The target is an outer membrane protein beta-barrel domain from Thermaceae: MKKLVWIGFLLVLSAFAQGRAFLEGSTSSIDLTFTNPTQFGLQLDLSGGVKELAGPFGLKGGAGINVEQGTASFNLSAGALFSFGRSGIIPQAGLGFRANFGGGTTTFAVQAQVGLEYPVNRNVSLVVDTLPTVTFGGQTVFAINMRAGLRVYP

The starting design is a 63-residue minibinder: DESEELRAAFIRPSVNFASEAIELKKSSDDDDDDDDEFSRRVISVFIEYFEQMARLLIRLLSA

A model of the two together, with the target as the first chain:
């Protein structure tokens, strides 16, 4: 336990020295099209990360709130982010983990990210993602989320 | 069909935000605005958008 916390802290500290740090606010739909019945939810997230730790490789993590079927929950996320380019429209791919707390349960998800970053100047980008997501902790559920956000590079 | 309406309630404001940010970029390229002023404009547009989504989220809680 304590070793993992220190390793995590050292990785975050290293990232500020090695890459391009950012903050991001985003909104996402939770689209449960592959459930019966189909359901809809909404997420609001604040995230931080770093790009270009080693070529296209970076990290992203965040926290937010979700509402799904009248139930609010809190989420935490972390994962890898790969960015393919530095200017113009920048394709991005990622894979990460998300934990949700609320509604009397805790669930865990593996979430992919496939999307685009559009730098509007050197400090600000628009981001748009699709987020194929598999949630565990009960019945396994597949969803495709859509995310829109703003990323700021200090 | 209620799901479709809720998807539209997410997608339409999101597209409007993206469109507004792109129009601000085009206007900034035509004008000699500095990056700080442009950044504040785009962030302000996003904050309004984020507030719209927060109101939608509260509506979903009430349903």
């Amino acid at each position: 336990m304590k070793k993992l916390v220190w390793i995590g802290f050292l990785l975050v500290l290293s990232a500020f020295a090695q890459g391009r740090a950012f903050l991001e606010g985003s909104t996402s739909s939770i689209d449960l099209t592959f459930t019966n019945p189909t359901q809809f939810g909404l997420q609001l997230d604040l995230s931080g990360g770093v790009k270009e730790l080693a070529g296209p490789f970076g990290l992203k993590g965040g926290a937010g709130i979700n509402v799904e079927q009248g139930t609010a929950s809190f989420n935490l996320s972390a994962g890898a982010l790969f960015s393919f380019g530095r200017s113009g429209i920048i394709p991005q791919a990622g894979l990460g983990f998300r934990a949700n707390f609320g509604g009397g349960t805790t669930t865990f998800a593996v979430q992919a990210q496939v999307g685009l970053e559009y730098p509007v100047n050197r400090n600000v980008s628009l981001v748009v993602d699709t987020l194929p997501t598999v949630t565990f902790g009960g019945q396994t559920v597949f969803a495709i989320n859509m995310r829109a956000g703003l990323r700021v590079y200090p | 069909d209620e799901s479709e309406e809720l998807r539209a309630a997410f997608i339409r404001p999101s597209v409007n935000f993206a469109s507004e940010a792109i129009e601000l970029k085009k206007s900034s390229d035509d004008d000699d605005d500095d990056d700080d002023e442009f950044s504040r404009r785009v962030i302000s547009v996003f904050i309004e958008y984020f507030e719209q989504m927060a109101r939608l989220l509260i509506r979903l809680l009430s349903a």

The site lies mostly on the barrel's strands, where the binder's two helices cover a largely nonpolar surface. It runs from target F40, L42 and V67 at one end, past T27, G25 and G149, to L150, L126 and V120 at the other. Every structure and binding effect described here is predicted by computation, and none is measured.

What happens when the starting design takes D35E and F46N in its second helix? The result is a far poorer predicted binder, with no reliable placement on the barrel. Binder D35 originally forms a salt bridge with target R122, and F46 lies over target G25, G149 and L150. Glutamate keeps the charge, whereas asparagine trades a broad nonpolar ring for a small amide. The second change seems the likelier cause, but this design cannot separate them.

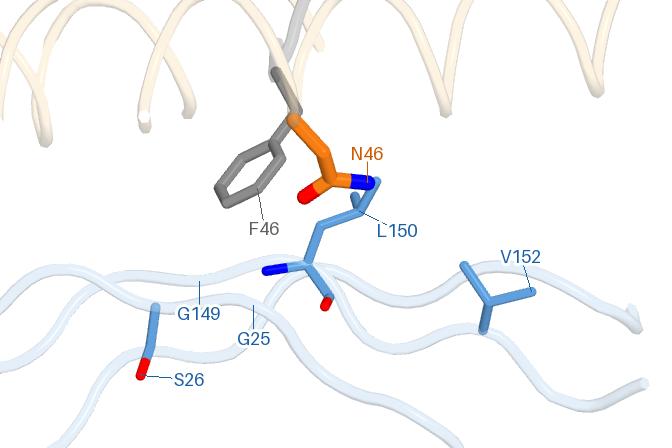
F46N near target G25, G149 and L150, overlaid on the earlier pose, with the old side chain gray, the new one orange and target residues blue. Each close-up shows one of several predicted models, with close polar atoms joined by dashes; the text goes by what most predictions agree on, which may be fewer bonds.

How does F46V fare on its own? It is computed to be strongly unfavorable, and the complex becomes uncertain. Glycines have no side chains, so target G25 and G149 leave a low patch that a flat ring can cover. Valine is nonpolar too, but probably too short to fill it.

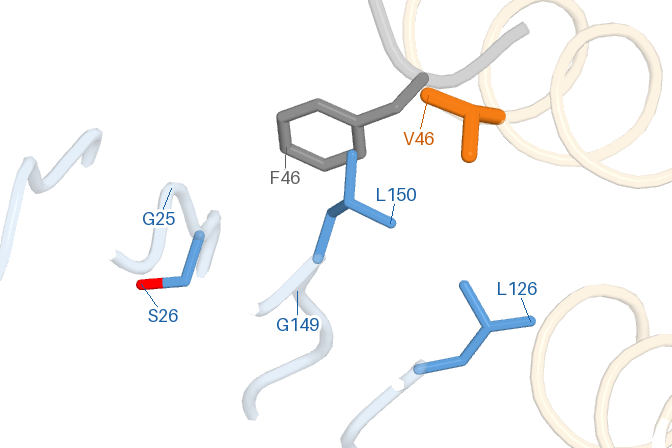
F46V beside target G25, G149 and L150.

What do R7K, F10D, S39G and L57S do together? They give a much poorer predicted binder that finds no dependable pose. In the starting binder, R7 pairs with target D31, S39 hydrogen-bonds to target N121, F10 spans target T27 to S29, F40, L42 and M146, and L57 meets target L42, L44, I65 and V67. Putting a charge and a small hydroxyl in place of those two nonpolar side chains plausibly costs much of the packing.

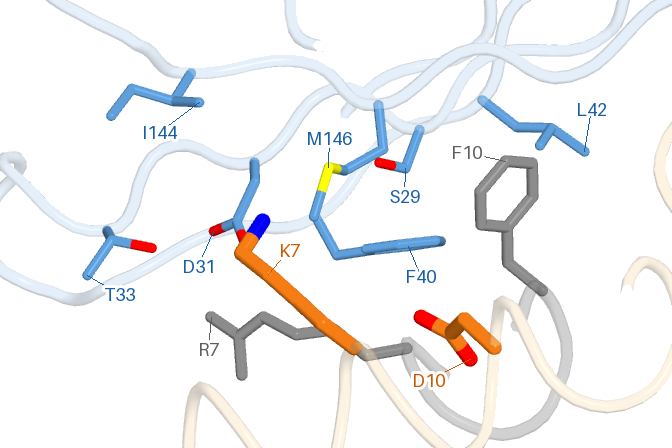
F10D and R7K near target S29, D31, F40 and M146, overlaid on the earlier pose.

What is the effect of I43V? This replacement is computed to be unfavorable. The isoleucine rests against target L150 and V152, while valine, one carbon smaller, only grazes L150. The extra reach appears to matter.

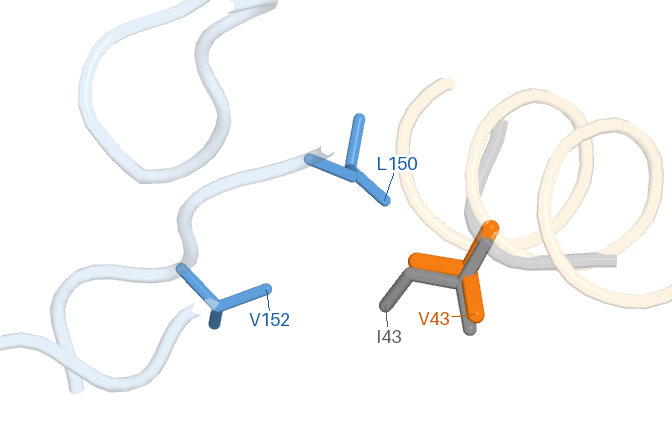
I43V beside target L150 and V152.

How does a design with L6I, F46H, F50M and L57V compare? It is a far poorer predicted binder, without a credible docked arrangement. Binder L6 originally touches target F40, and F50 touches target T27 and L44. Three replacements stay nonpolar but change shape, and histidine brings a polar ring to the glycine patch. Any of them could contribute, and the starting design remains the current lead.

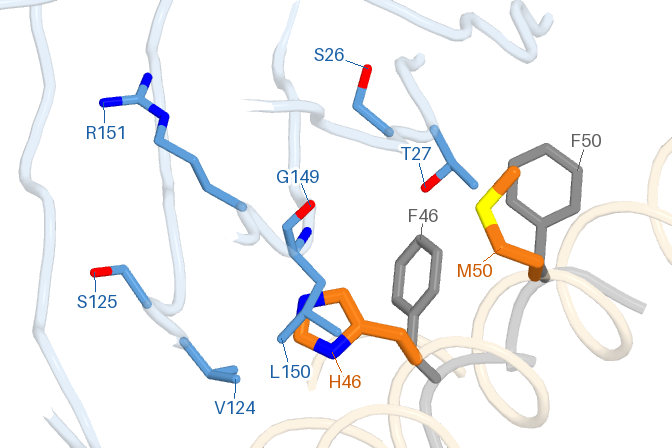
F46H and F50M near target T27, G149 and L150, overlaid on the earlier pose.

What about R7A, F10Y, I43V and F46H? The set is computed to be highly unfavorable, leaving the binder's position unresolved. Alanine cannot keep the salt bridge to target D31, and tyrosine adds a hydroxyl where F10 is closely surrounded. I43V already carries a predicted cost and the ring at 46 changes too, so tyrosine cannot be judged separately.

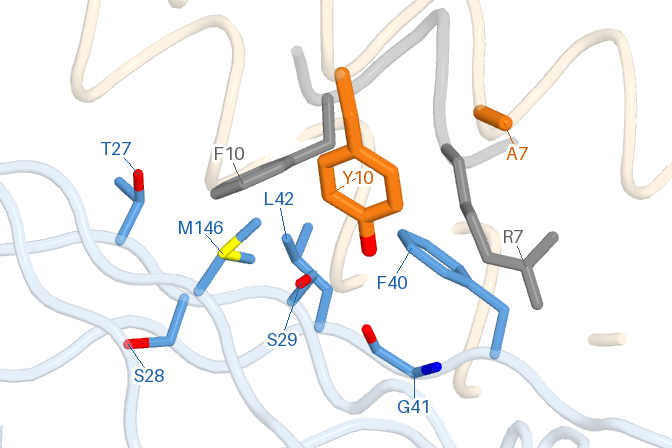
F10Y and R7A near target S29, F40, L42 and M146, overlaid on the earlier pose.

What follows from F10Q and A18M in the first helix? The design is a much poorer predicted binder, with no trustworthy pose. Binder A18 only brushes target L126, whereas F10 has extensive contacts that a flexible amide is unlikely to reproduce. That points toward F10Q, though methionine may share the blame.

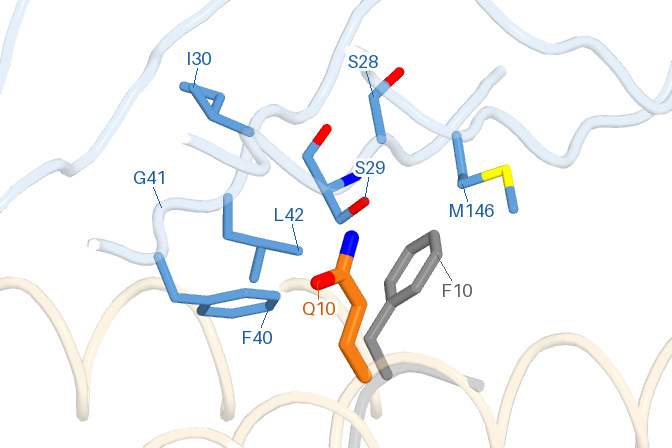
F10Q near target S28, F40, L42 and M146, overlaid on the earlier pose.

How does L57Q turn out? It is computed to be favorable, and this design becomes the current lead. Glutamine gives up leucine's packing with target I65 but still lies against L42, L44 and V67, and it hydrogen-bonds to the backbone of L42 and I65. It seems long enough both to pack and to reach backbone partners. Binder L60 also gains a backbone hydrogen bond with target G70 and L61 reaches target T71, while K25 loses its hydrogen bond to target V120.

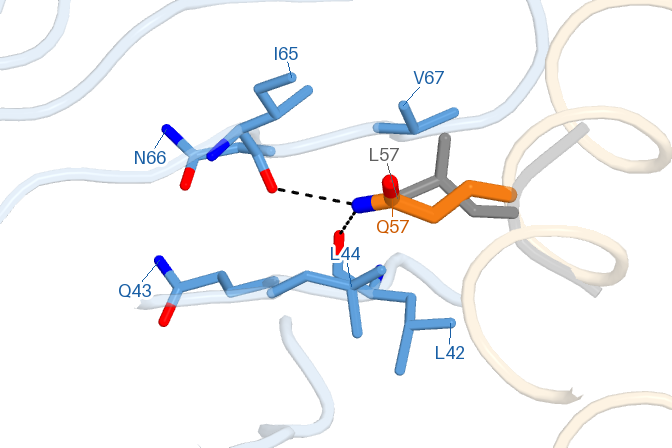
L57Q among target L42, L44, I65 and V67.

What if the current lead takes S14D, K25E, D35E and Q57F? It becomes a far poorer predicted binder whose placement is uncertain. Phenylalanine cannot make glutamine's side-chain hydrogen bonds. Aspartate brings charge to a position that skims target T27 and A148, and K25E reverses a charge beside target Y118 and V120. Binder D35 by now only brushes target N121. No single cause can be picked out.

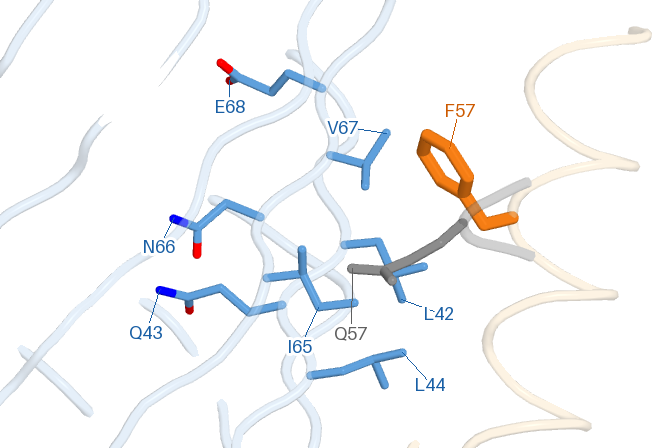
Q57F among target L42, L44, I65 and V67.

What does A21F do? It is computed to be unfavorable. The ring keeps alanine's contact with target L126 and adds Y118, and the second helix gains contacts nearby. However, binder F10 loses target T27, F17 loses L150 and K25 loses V120. The extra bulk may shift the first helix out of its fit.

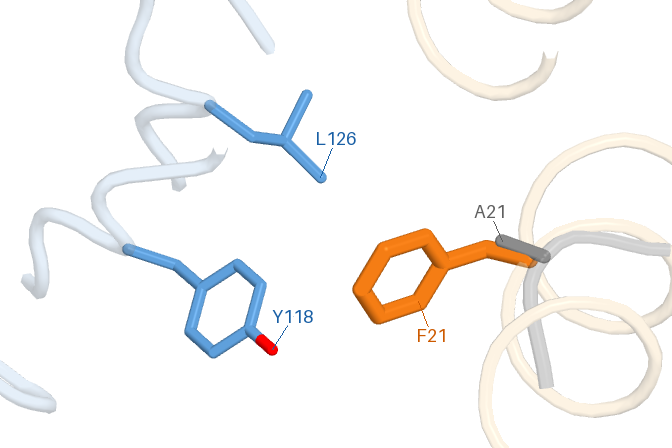
A21F beside target Y118 and L126, with the old binder overlaid on the new pose.

How do I11Y and A18F fare? Together they make a better predicted binder, and both are carried forward. Binder I11 has no consistent target contact, but tyrosine hydrogen-bonds to target S29 and leans on M146. At 18, a glancing touch on target L126 grows into packing against L126, V127, V128 and A148. Both rings appear to cover unused surface, and their shares of the gain are unknown.

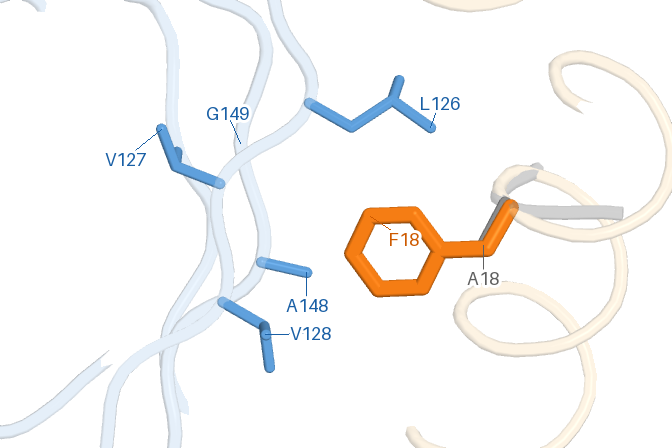
A18F against target L126, V127, V128 and A148.

What comes of S19A, F38M, L61H and A63L? The combination is computed to be favorable and becomes the current lead. Binder position 19 stays clear of the target, M38 keeps target V120 but loses N121, and H61 keeps target T71 and A72 but loses V67, as does binder L60. The terminal L63 newly reaches Q69 in a target loop. This mix of contacts does not clearly explain the gain.

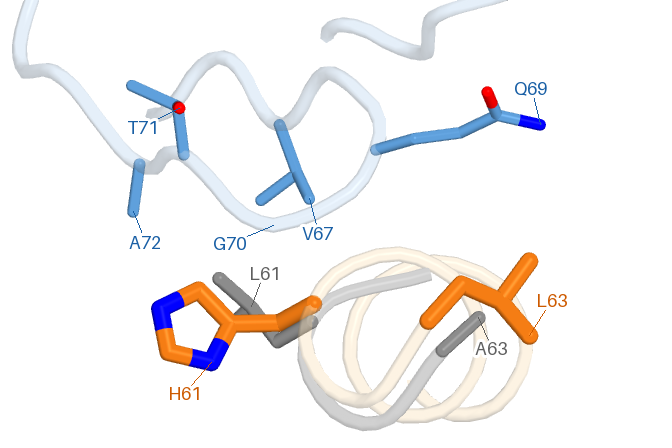
L61H and A63L near target V67, Q69, T71 and A72.

What happens with F10S, V42W, Q57F and H61G? The outcome is a much poorer predicted binder with no convincing pose. The binder gives up its ring at 10, its amide at 57 and the side chain that meets target T71 and A72. Tryptophan may also crowd target V124, where the compact valine rests. These effects cannot be disentangled.

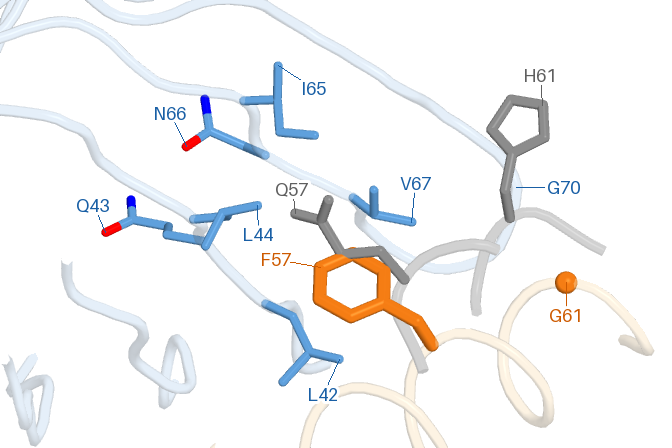
Q57F and H61G near target L42, I65, V67 and G70.

What is the result of S3V and S14I? The pair is computed to be unfavorable. Valine just reaches target T38 from a position that had no steady partner. Isoleucine settles against target A148, which serine only skims, but binder F18 loses target V127. Crowding one helical turn from F18 is a possible explanation.

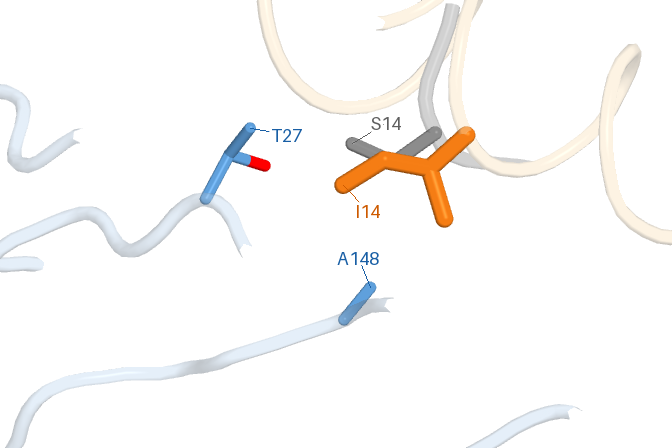
S14I beside target T27 and A148.

How does F46H behave alone in the current lead? It yields a far poorer predicted binder, and the pose is no longer reliable. Histidine is flat and aromatic, but smaller and more polar than phenylalanine. Taken with the valine result, this suggests that target G25, G149 and L150 need a side chain that is both broad and nonpolar.

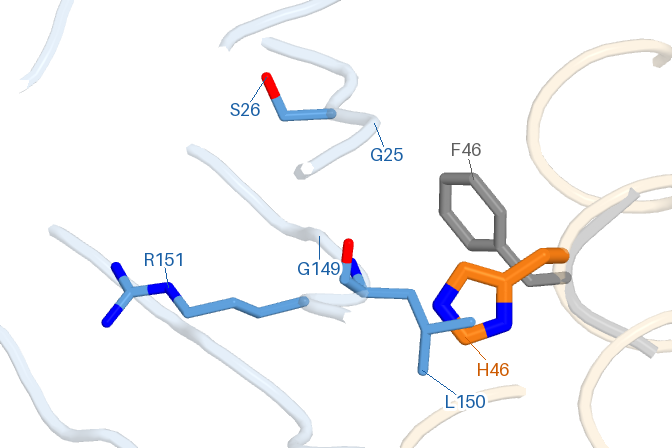
F46H near target G25, G149 and L150, overlaid on the earlier pose.

What do A21P and A54V do? They are computed to be strongly unfavorable, with no well-defined complex. Binder A21 sits against target L126, and A54 lightly touches target L44. Proline may distort the first helix, and branched valine may crowd the second against the barrel.

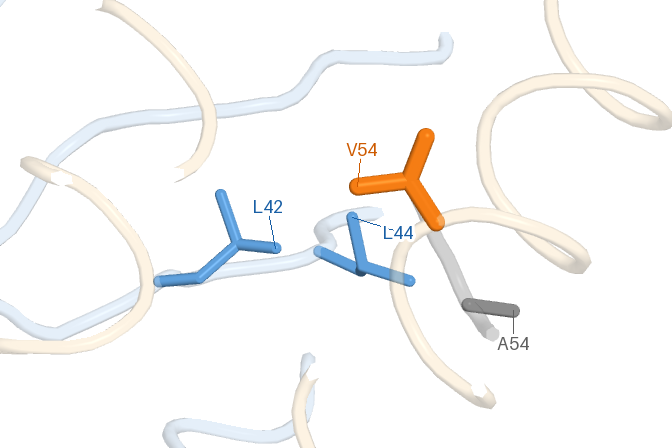
A54V near target L42 and L44, overlaid on the earlier pose.

How do F17L and A21G compare with the current lead? This design is a much poorer predicted binder, lacking a dependable position on the target. Binder F17 bridges target L126 and L150, and A21 also meets L126. Shrinking both probably leaves that patch poorly covered, and glycine may loosen the helix.

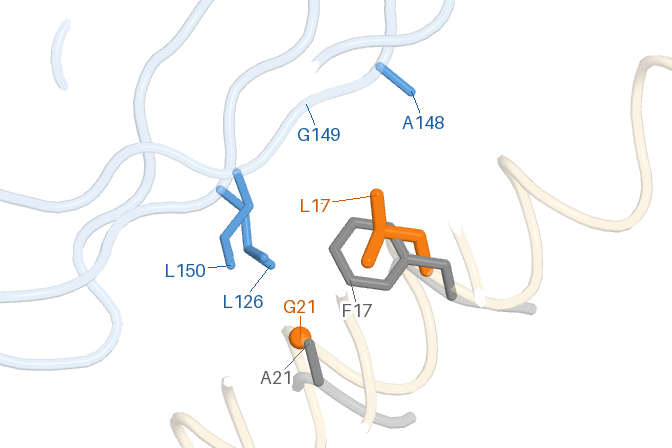
F17L and A21G near target L126 and L150, overlaid on the earlier pose.

The best design overall carries I11Y, A18F, S19A, F38M, L57Q, L61H and A63L. It is a far better predicted binder than the start, with a confidently modelled interface: DESEELRAAFYRPSVNFFAEAIELKKSSDDDDDDDDEMSRRVISVFIEYFEQMARLQIRLHSL

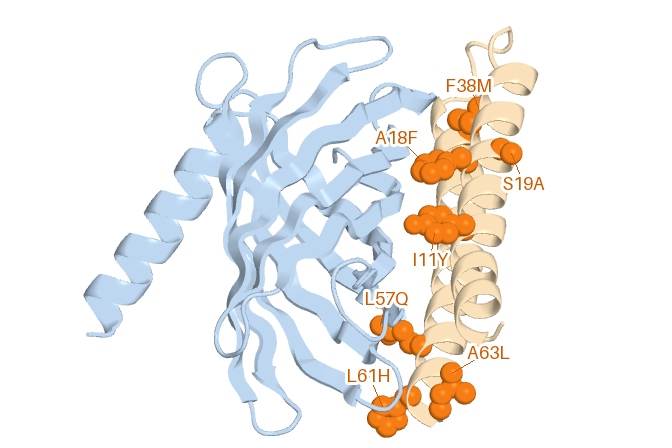
The final complex, with the target pale blue, the binder pale orange and side chains that differ from the start as orange spheres.

Against this target, the predictions favor broad nonpolar coverage of the strands, with polar groups where they have partners. The clearest cases, each tested alone, are binder F46 over target G25, G149 and L150, I43 reaching target L150 and V152, Q57 hydrogen-bonding to the backbone of target L42 and I65, and a small A21 against target L126. Combined replacements also support binder F10 near target F40 and L42, F17 and F18 around target L126, and Y11 beside target M146. Binder R7 retains its salt bridge to target D31, though its value is never isolated.

The predictions argue against smaller or polar side chains at binder position 46, shortening 43 and adding a bulky ring at 21. With less certainty, they also disfavor replacing F10, shrinking F17, putting phenylalanine at 57, using proline or glycine at 21, and adding bulk at 14 or 54.